Designing a minibinder for GDP-perosamine N-acetyltransferase

The target is GDP-perosamine N-acetyltransferase from Escherichia coli O157:H7. The site spans an exposed helix and neighbouring loops and strands, mixing hydrophobic and charged side chains.

Target sequence: MNLYGIFGAGSYGRETIPILNQQIKQECGSDYALVFVDDVLAGKKVNGFEVLSTNCFLKAPYLKKYFNVAIANDKIRQRVSESILLHGVEPITIKHPNSVVYDHTMIGSGAIISPFVTISTNTHIGRFFHANIYSYVAHDCQIGDYVTFAPGAKCNGYVVIEDNAYIGSGAVIKQGVPNRPLIIGAGAIIGMGAVVTKSVPAGITVCGNPAREMKRSPTSI

Starting binder, 67 residues: MPRWEPRLSASMRRVIRELLAKQMRAGATYEEMFDRFKRVTGYRGEDAARIFRKEYRYARREERRRR

Predicted structure:
């Protein structure tokens, strides 16, 4: 019997756990345990699933353990995933059956691919990627680790998105060109509904149509 | 587009190296360690093999020094 843990029993975890539940049941039948892992809500049930503390999850006497991190904050997701990997727990990608992933596309470990997401051809995506509902990644994109697409985020072709970038709900990133991709720098934040027509430097927050730099304060998206 | 090359960030490289060291001390075979490396990273094919060989050699050297 294997144990599967979704780190984060908040709203994203509640949306994600039924997808994983169906995925495991199709692969393994009913011989598994599936829990939330959340140190704040430990000891409670959430939507009928047990919530374990991190320590209880790690100590639980199961043959194999798998995990994913349903936490949209990239730095928290990174910290959690790195810690759990060091304990020898294997990441599992969660993909909704109503999502479409084209041939010639690679997605790193630990992804969450929500319903009605399309990931097009010749695109490479790193680890612990989040693509929330109705978002897409077009052809010939290169996406790093711990990148987050909020609902309806739209990444057109020939775009590079570096590690830890955040693409806000309903944002649109203009298509680049084959030898001069549009680049969203590491840790950049694209505000909700932004229309990005130019590359965004690392760590910079932009918003609006056309998107413009916001000074200093990251916008909660 | 520049050719995609799989890579490990400095942070993830540190995680992978520690994981490999733990497996090596536990007596895992080369093949067991490689299979786990592929599952943890998502790397596939010749790229996975190339990166793994490099990280395995590093872990082997560090394990010999520790003894």
């Amino acid at each position: 019997m294997n144990l599967y843990g979704i780190f984060g029993a908040g709203s994203y975890g509640r949306e994600t756990i039924p997808i994983l539940n169906q995925q495991i049941k199709q692969e393994c039948g009913s011989d598994y345990a599936l829990v939330f892992v959340d140190d704040v809500l430990a000891g409670k049930k959430v939507n009928g699933f047990e919530v374990l503390s991190t320590n209880c999850f790690l100590k639980a006497p199961y043959l194999k353990k798998y995990f994913n991190v349903a936490i949209a904050n990239d730095k928290i997701r990174q910290r959690v995933s790195e810690s759990i990997l060091l304990h020898g727990v294997e990441p599992i990608t969660i993909k909704h059956p109503n999502s479409v992933v084209y041939d010639h596309t690679m997605i790193g470990s630990g992804a969450i691919i929500s319903p009605f997401v399309t990931i097009s051809t010749n695109t490479h995506i790193g680890r612990f990627f989040h693509a929330n509902i109705y978002s897409y990644v077009a052809h010939d994109c290169q996406i790093g680790d711990y990148v987050t697409f909020a609902p309806g985020a739209k990444c057109n072709g020939y775009v590079v998105i570096e590690d830890n970038a955040y693409i806000g709900s309903g944002a649109v990133i203009k298509q680049g060109v084959p030898n001069r991709p549009l680049i969203i720098g590491a840790g950049a934040i694209i505000g909700m509904g932004a229309v990005v027509t130019k590359s965004v430097p690392a760590g910079i927050t932009v918003c609006g149509n056309p998107a413009r730099e916001m000074k200093r304060s990251p916008t909660s998206i | 587009m520049p050719r995609w090359e799989p890579r490990l960030s400095a942070s993830m490289r540190r995680v992978i190296r520690e994981l490999l060291a733990k497996q090596m001390r536990a007596g895992a075979t080369y093949e067991e360690m490689f299979d786990r490396f592929k599952r943890v990273t998502g790397y596939r094919g010749e790229d996975a093999a190339r990166i793994f060989r490099k990280e395995y050699r590093y872990a082997r050297r560090e394990e010999r020094r520790r003894r």

Initially, the binder's opening loop lies along target His124 and Gln142, its first helix covers target Glu82, Leu85 and Leu86, and its second reaches target Glu90 and Ser109. All structures and binding changes here are computed, not measured.

Problem: What happens with Glu18Gln/Lys22Gln/Arg36Tyr, which removes charges from the binder's first two helices?

Solution: This variant is expected to help, and becomes the current lead. Gln18 still rests on target Leu86, while positions 22 and 36 lose their hydrogen bonds to the target backbone. Binder Pro6, however, settles against target Met106 and His124, and Ser9 bonds to target Asp145. These distant gains may explain the result, though no single edit can be credited.

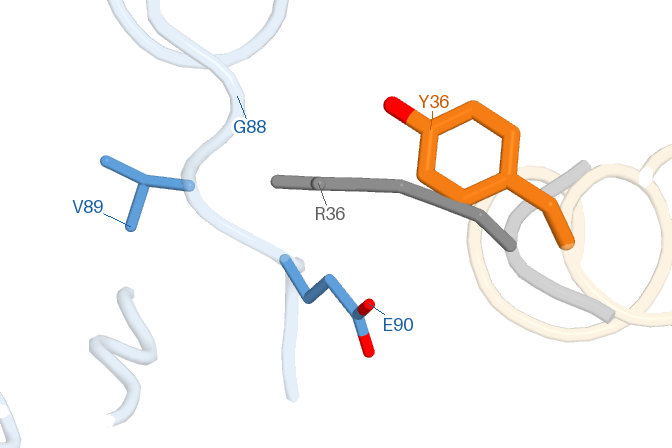
Arg36Tyr, with the old side chain gray, the new one orange, and target Gly88, Val89 and Glu90 blue. The close-ups each come from a single predicted structure, whose polar contacts are dashed; the text counts only contacts that most of the models share.

Problem: How does Trp4Tyr/Ala59Val, in the opening loop and third helix, fare?

Solution: Little change is expected, so the current lead stays. Trp4 lies against target Gln142; tyrosine adds a backbone hydrogen bond there and reaches target Val160 and Pro181, without evident benefit. Position 59 remains outside the interface.

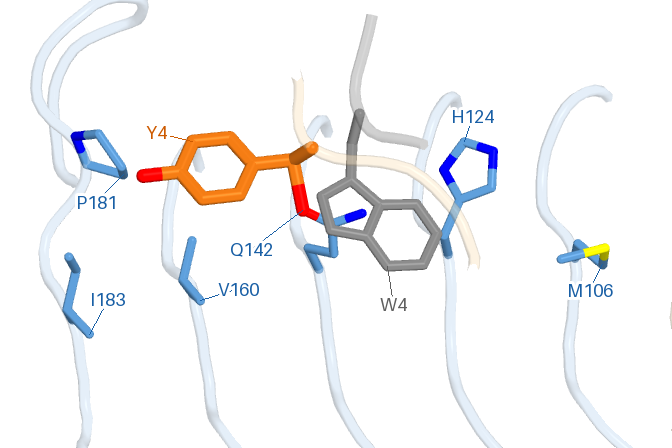
Trp4Tyr beside target His124, Gln142, Val160 and Pro181.

Problem: What about Gln18Glu/Arg67Gln, restoring an acid in the first helix and neutralizing the C-terminal side chain?

Solution: It is expected to help slightly, and both edits enter the current lead. Either residue at 18 leans on target Leu86, and position 67 makes no lasting contact. The more negative charge may matter, but the contacts offer no explanation.

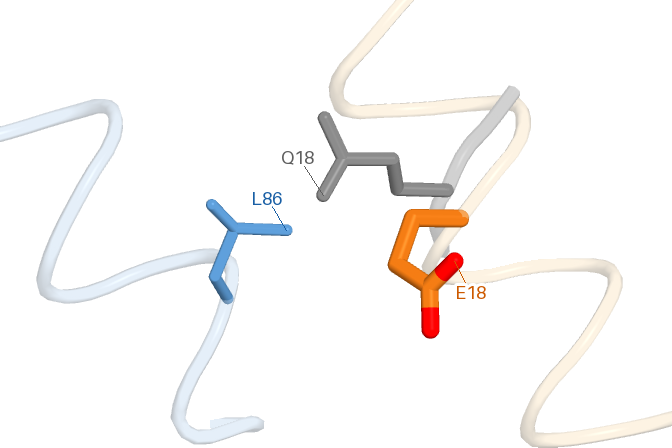
Gln18Glu beside target Leu86.

Problem: What does Trp4Tyr/Ala59Val do on this background?

Solution: The pair is predicted to be neutral and is not kept. Position 4 trades target Val160 and a backbone hydrogen bond to target Gln142 for contact with target His124, apparently an even exchange. Val59 stays clear of the target.

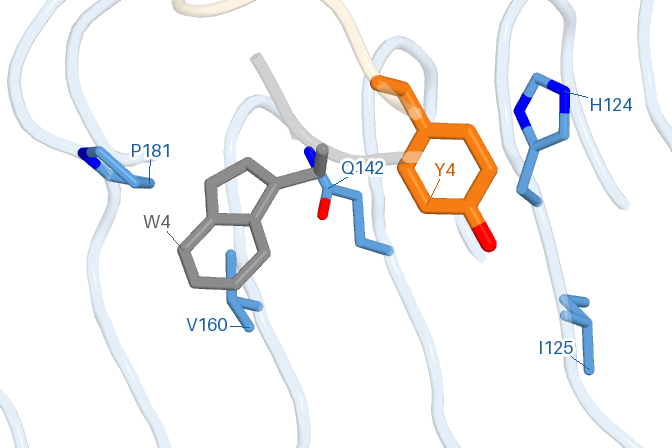
Trp4Tyr among target His124, Ile125, Gln142 and Val160.

Problem: How does the first helix take Ser11His/Gln22Val?

Solution: These edits are expected to hurt. Ser11 hydrogen bonds to target Gln78 and Glu82, whereas histidine only grazes them, and Val22 loses a faint contact with target Leu86. A small hydroxyl probably fits this polar spot better than a ring, though the edits are not separated.

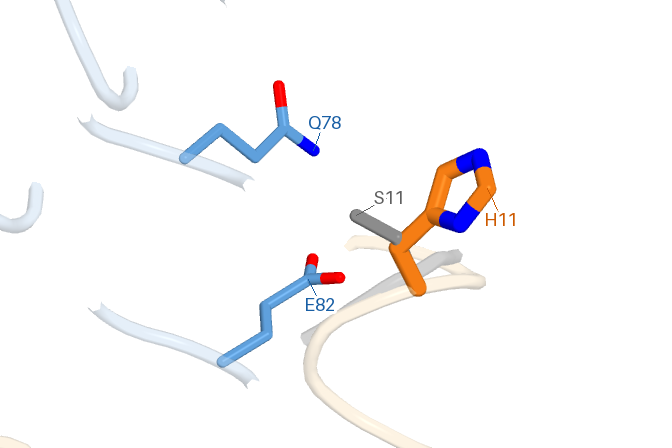
Ser11His beside target Gln78 and Glu82.

Problem: What follows from Trp4Tyr/Glu18Gln/Ala59Val?

Solution: The combination is expected to hurt. Tyr4 meets target His124 and Gln142, and Gln18 keeps target Leu86, but hydrogen bonds vanish from Ser11 to target Glu82 and from Arg44 to target Thr105. Since Trp4Tyr/Ala59Val alone is neutral, the comparison implicates Glu18Gln.

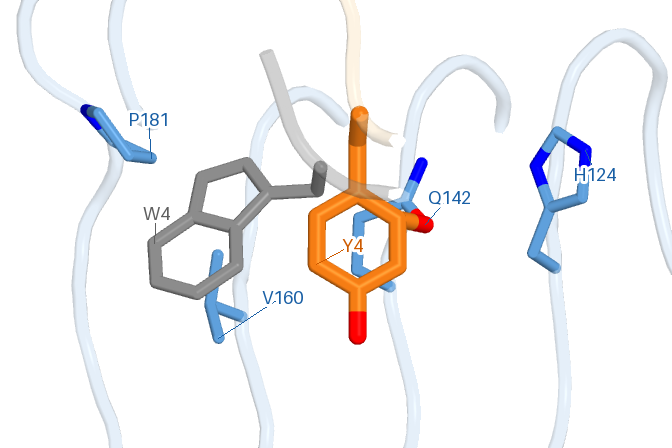
Trp4Tyr with target His124, Gln142, Val160 and Pro181.

Problem: What comes of putting amides into the opening loop with Arg7Gln/Ser9Asn?

Solution: Doing so is expected to hurt. Position 7 still only brushes target Arg127, and Asn9 preserves the hydrogen bond to target Asp145. The cost may lie elsewhere, as binder Pro6 and Tyr43 leave target Met106 and Ser11 releases target Gln78.

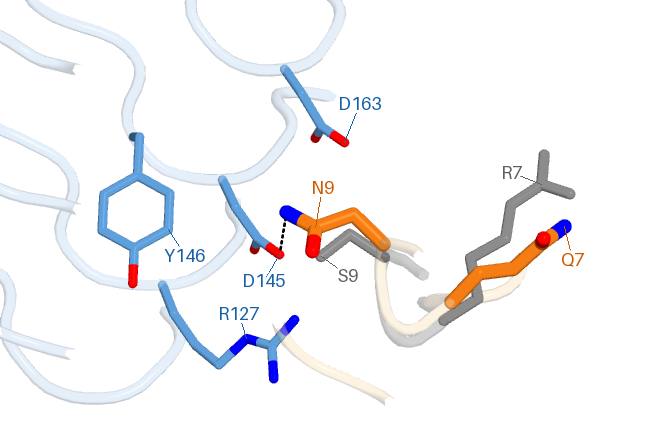
Arg7Gln/Ser9Asn near target Arg127, Asp145, Tyr146 and Asp163.

Problem: How about Arg3Pro/Trp4Tyr/Glu18Gln, spanning the opening loop and first helix?

Solution: The prediction is that it hurts. Pro3 gives up a light touch on target Gln142, Tyr4 shifts from target Val160 to His124, and Gln18 stays on target Leu86. Losing the acid at 18 is again suspect, though proline may also constrain the loop.

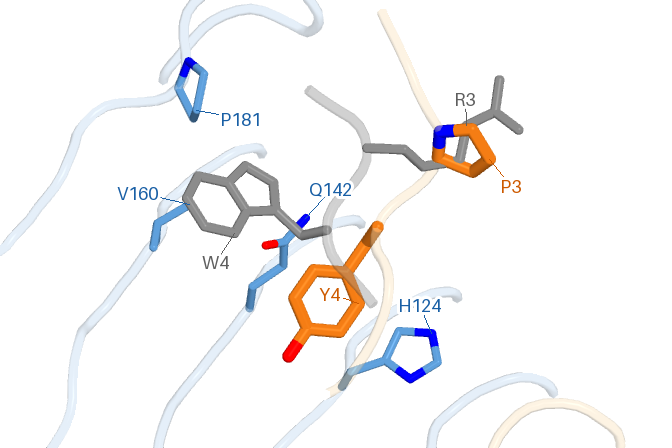
Arg3Pro/Trp4Tyr near target His124, Gln142 and Val160.

Problem: What if Trp4Tyr/Arg44Ser shrinks side chains in both the opening loop and the loop after the second helix?

Solution: No real difference is expected, and the current lead stands. Tyr4 stays against target Gln142. Arg44 hydrogen bonds to the backbone of target Thr105, while the shorter serine merely skims target Met106. That bond seems dispensable, or is offset by binder Met1 reaching target Tyr158 and Pro178.

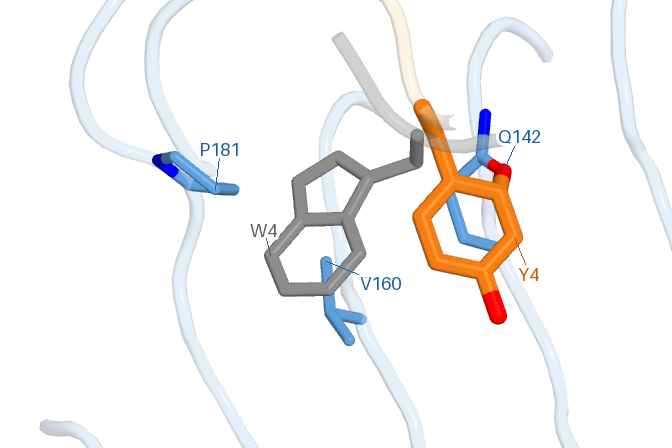
Trp4Tyr beside target Gln142, Val160 and Pro181.

Problem: Where does Trp4Tyr/Glu18Gln/Leu20Ile take the design?

Solution: It is expected to hurt, even though Tyr4 forms new hydrogen bonds with target His124 and Pro178. Position 18 retains target Leu86, and position 20 stays off the interface. The recurring Glu18Gln is a plausible cause, although isoleucine also suits helices less well than leucine.

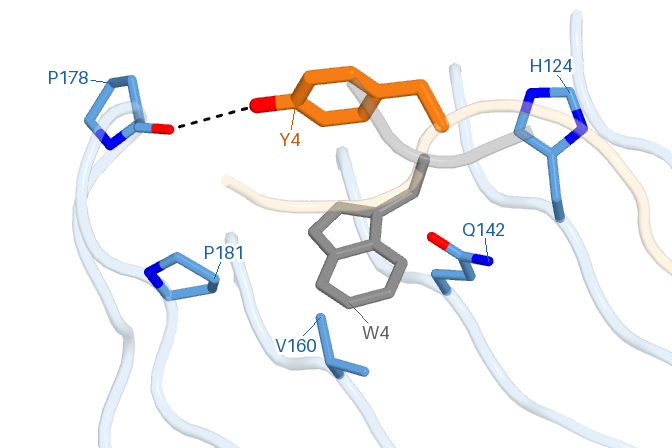
Trp4Tyr with target His124, Gln142 and Pro178.

Problem: What is the effect of Met33Gln/Tyr36Arg in the second helix?

Solution: Predicted binding is about the same, and neither edit is kept. Position 33 remains uninvolved. Where tyrosine grazes target Glu90, arginine forms a salt bridge and also bonds to the backbone of target Gly88. Losses elsewhere may cancel this, including Ser9's bond to target Asp145 and Met12's contact with target Tyr146.

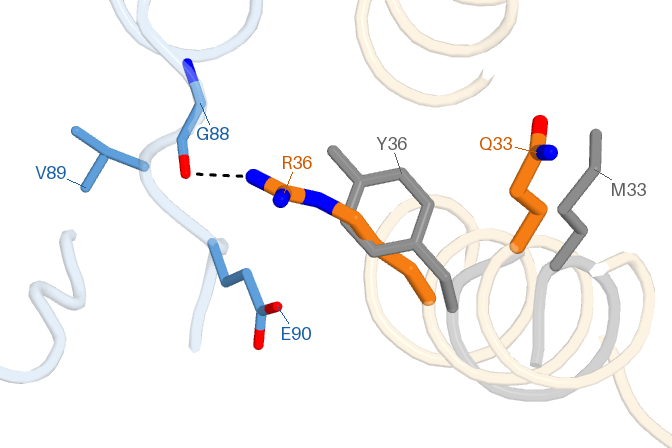
Met33Gln/Tyr36Arg with target Gly88, Val89 and Glu90.

Problem: How does Trp4Tyr/Ala10Pro/Arg57Glu, spread over the opening loop and the first and third helices, compare?

Solution: This set is expected to help, and becomes the current lead. Tyr4 rests on target His124 and Gln142, Pro10 newly brushes target Asp163, and binder Tyr43 gains target Arg127. Position 57 makes no lasting contact. Since Trp4Tyr has brought no gain before, its partners may matter more: proline can steady the start of a helix, and Glu57 reduces the binder's positive charge. Neither is tested alone.

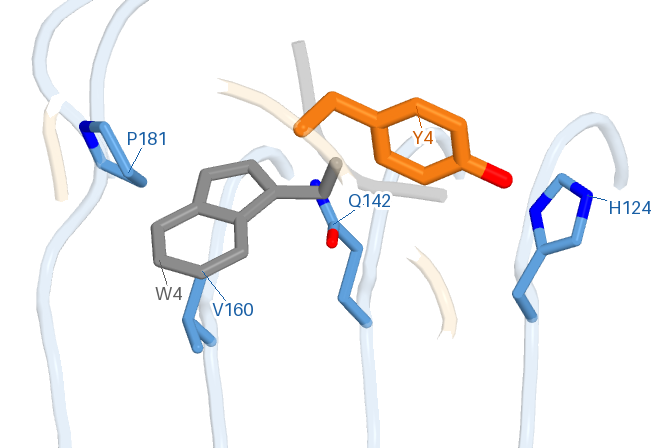
Trp4Tyr near target His124, Gln142, Val160 and Pro181.

Problem: What do the leucines of Pro6Leu/Arg60Leu bring to the opening loop and third helix?

Solution: They are expected to neither help nor hurt, and are left behind. Position 6 moves from target His124 to Met106, a reasonable hydrophobic partner, while position 60 stays away. Binder Leu8 slips off target Arg127 at no apparent net cost.

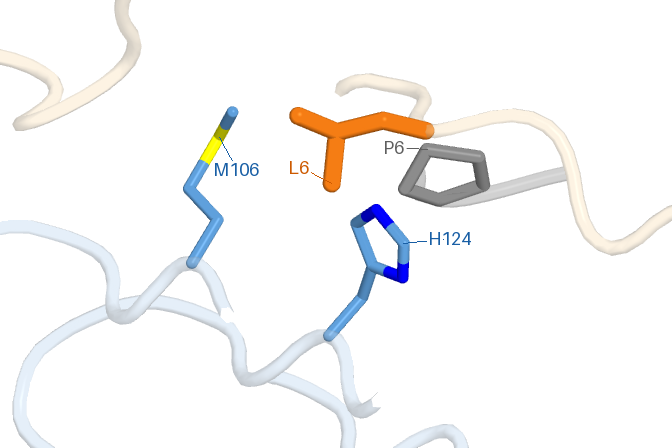
Pro6Leu beside target Met106 and His124.

Problem: How do the opening loop and first helix respond to Met1Trp/Tyr4Gln/Met12Arg?

Solution: The variant is expected to hurt greatly, and cannot be placed reliably on the target. In the current lead, Met1 is peripheral, Tyr4 covers target His124 and Gln142, and Met12 nestles among target Leu85, Arg127, Phe128 and Tyr146. A positive charge in that largely hydrophobic pocket, beside another arginine, is a likely cause, though the other edits may contribute.

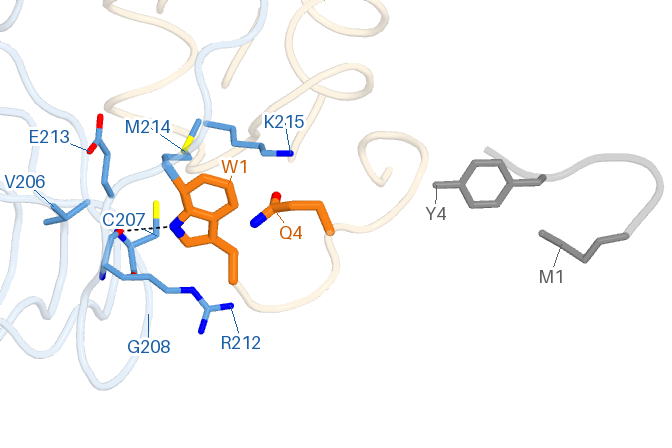
Met1Trp/Tyr4Gln near target Val206, Cys207, Arg212 and Met214, with the old binder overlaid on the new pose.

Problem: What results from Tyr4His/Thr41His, in the opening loop and second helix?

Solution: Expect it to hurt badly, with the binding position left uncertain. Thr41 uses its backbone to hydrogen bond with target Ser109 and Arg127, an approach perhaps too close for a ring. Replacing Tyr4 against target His124 and Gln142 may add to the loss.

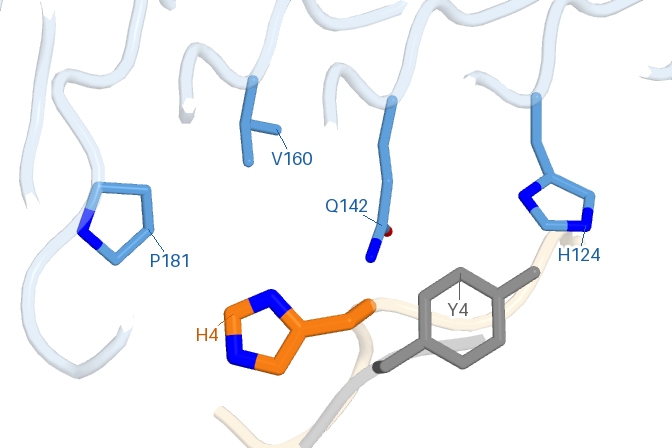
Tyr4His with target His124, Gln142, Val160 and Pro181.

Problem: What does Tyr4Ile/Pro10Ala/Met12Phe do to the opening loop and first helix?

Solution: It is expected to hurt slightly. Ile4 keeps tyrosine's partners and adds target Asp140, while Ala10 loses the light touch on target Asp163. Of methionine's pocket, Phe12 retains only target Arg127, suggesting that a rigid ring fits less well than a flexible chain.

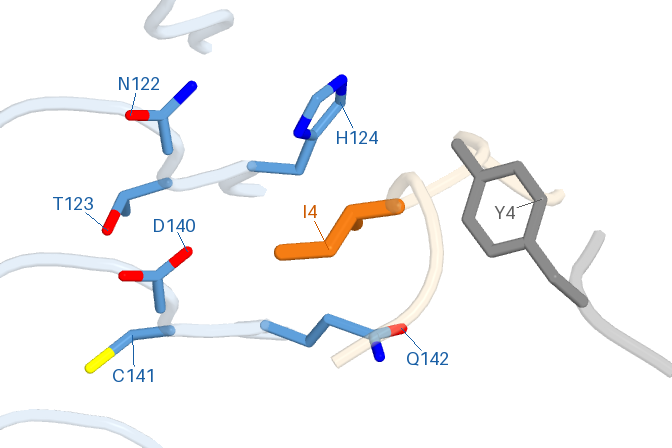
Tyr4Ile near target His124, Asp140 and Gln142, with the old binder overlaid on the new pose.

Problem: How does Val15Ile/Arg44Lys, in the first helix and the loop after the second, perform?

Solution: The pair is expected to hurt. Ile15 touches target Glu82, Leu85 and Leu86 as valine does, while Lys44 loses the bond to target Thr105. Because the Ser44 variant tolerates that loss, extra bulk at 15 may be responsible, but the contacts do not settle it.

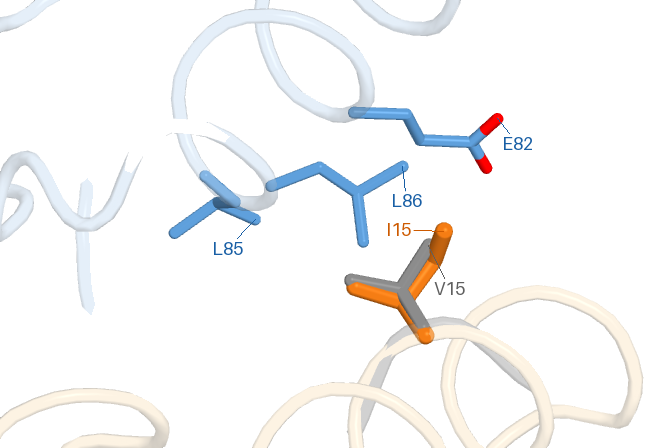
Val15Ile beside target Glu82, Leu85 and Leu86.

Problem: What happens when Tyr4Ser/Val15Tyr/Thr41Trp takes a ring from the opening loop and adds rings to the first two helices?

Solution: These edits are expected to hurt severely, and no dependable bound arrangement emerges. Val15 fits against the target helix and Thr41 against target Ser109, so large rings could push the surfaces apart. Ser4 also offers little to replace tyrosine's packing.

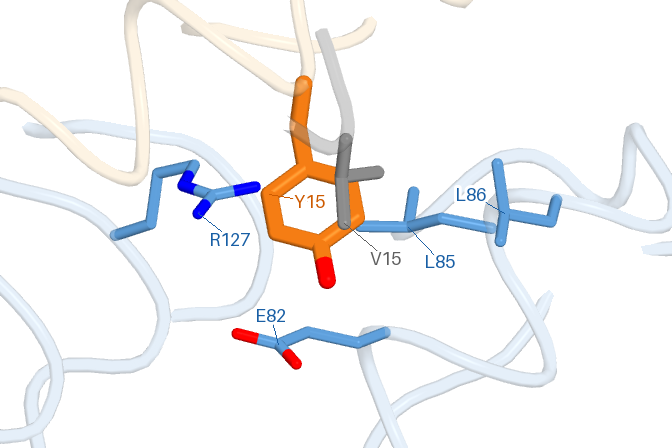
Val15Tyr with target Glu82, Leu85, Leu86 and Arg127.

The best design overall carries Trp4Tyr/Ala10Pro/Lys22Gln/Arg36Tyr/Arg57Glu/Arg67Gln. It is predicted to bind far better than the starting design, with moderate confidence in its modelled interface.

Final sequence: MPRYEPRLSPSMRRVIRELLAQQMRAGATYEEMFDYFKRVTGYRGEDAARIFRKEYEYARREERRRQ

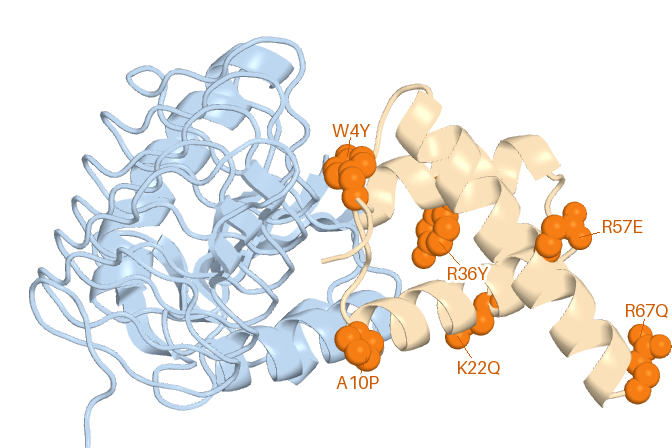
The final complex, with the target pale blue, the binder pale orange, and side chains that differ from the start as orange spheres.

What, then, does this target want? The predictions favor a hydrophobic core of modest side chains: flexible Met12 among target Leu85, Arg127, Phe128 and Tyr146, with Val15 and Leu19 over target Leu85 and Leu86. Around it they favor small hydroxyls, Ser11 for target Gln78 and Glu82 and Ser9 for target Asp145, and glutamate over glutamine at binder position 18. The backbones of binder Val40 and Thr41 meet target Ser109, Arg39 pairs with target Glu90, and Tyr43 covers target Met106 and Arg127. Binder position 4 accepts tryptophan or tyrosine against target Gln142.

Proline at binder position 10 and a less positive surface accompany predicted gains, though only in combination with other edits. With the same caution, the predictions argue against rings at binder positions 11 and 41, a charge or ring at 12, and anything larger than valine at 15. Extra contacts from the binder's N-terminal tip do not reliably improve predicted binding, so preserving the central fit comes first.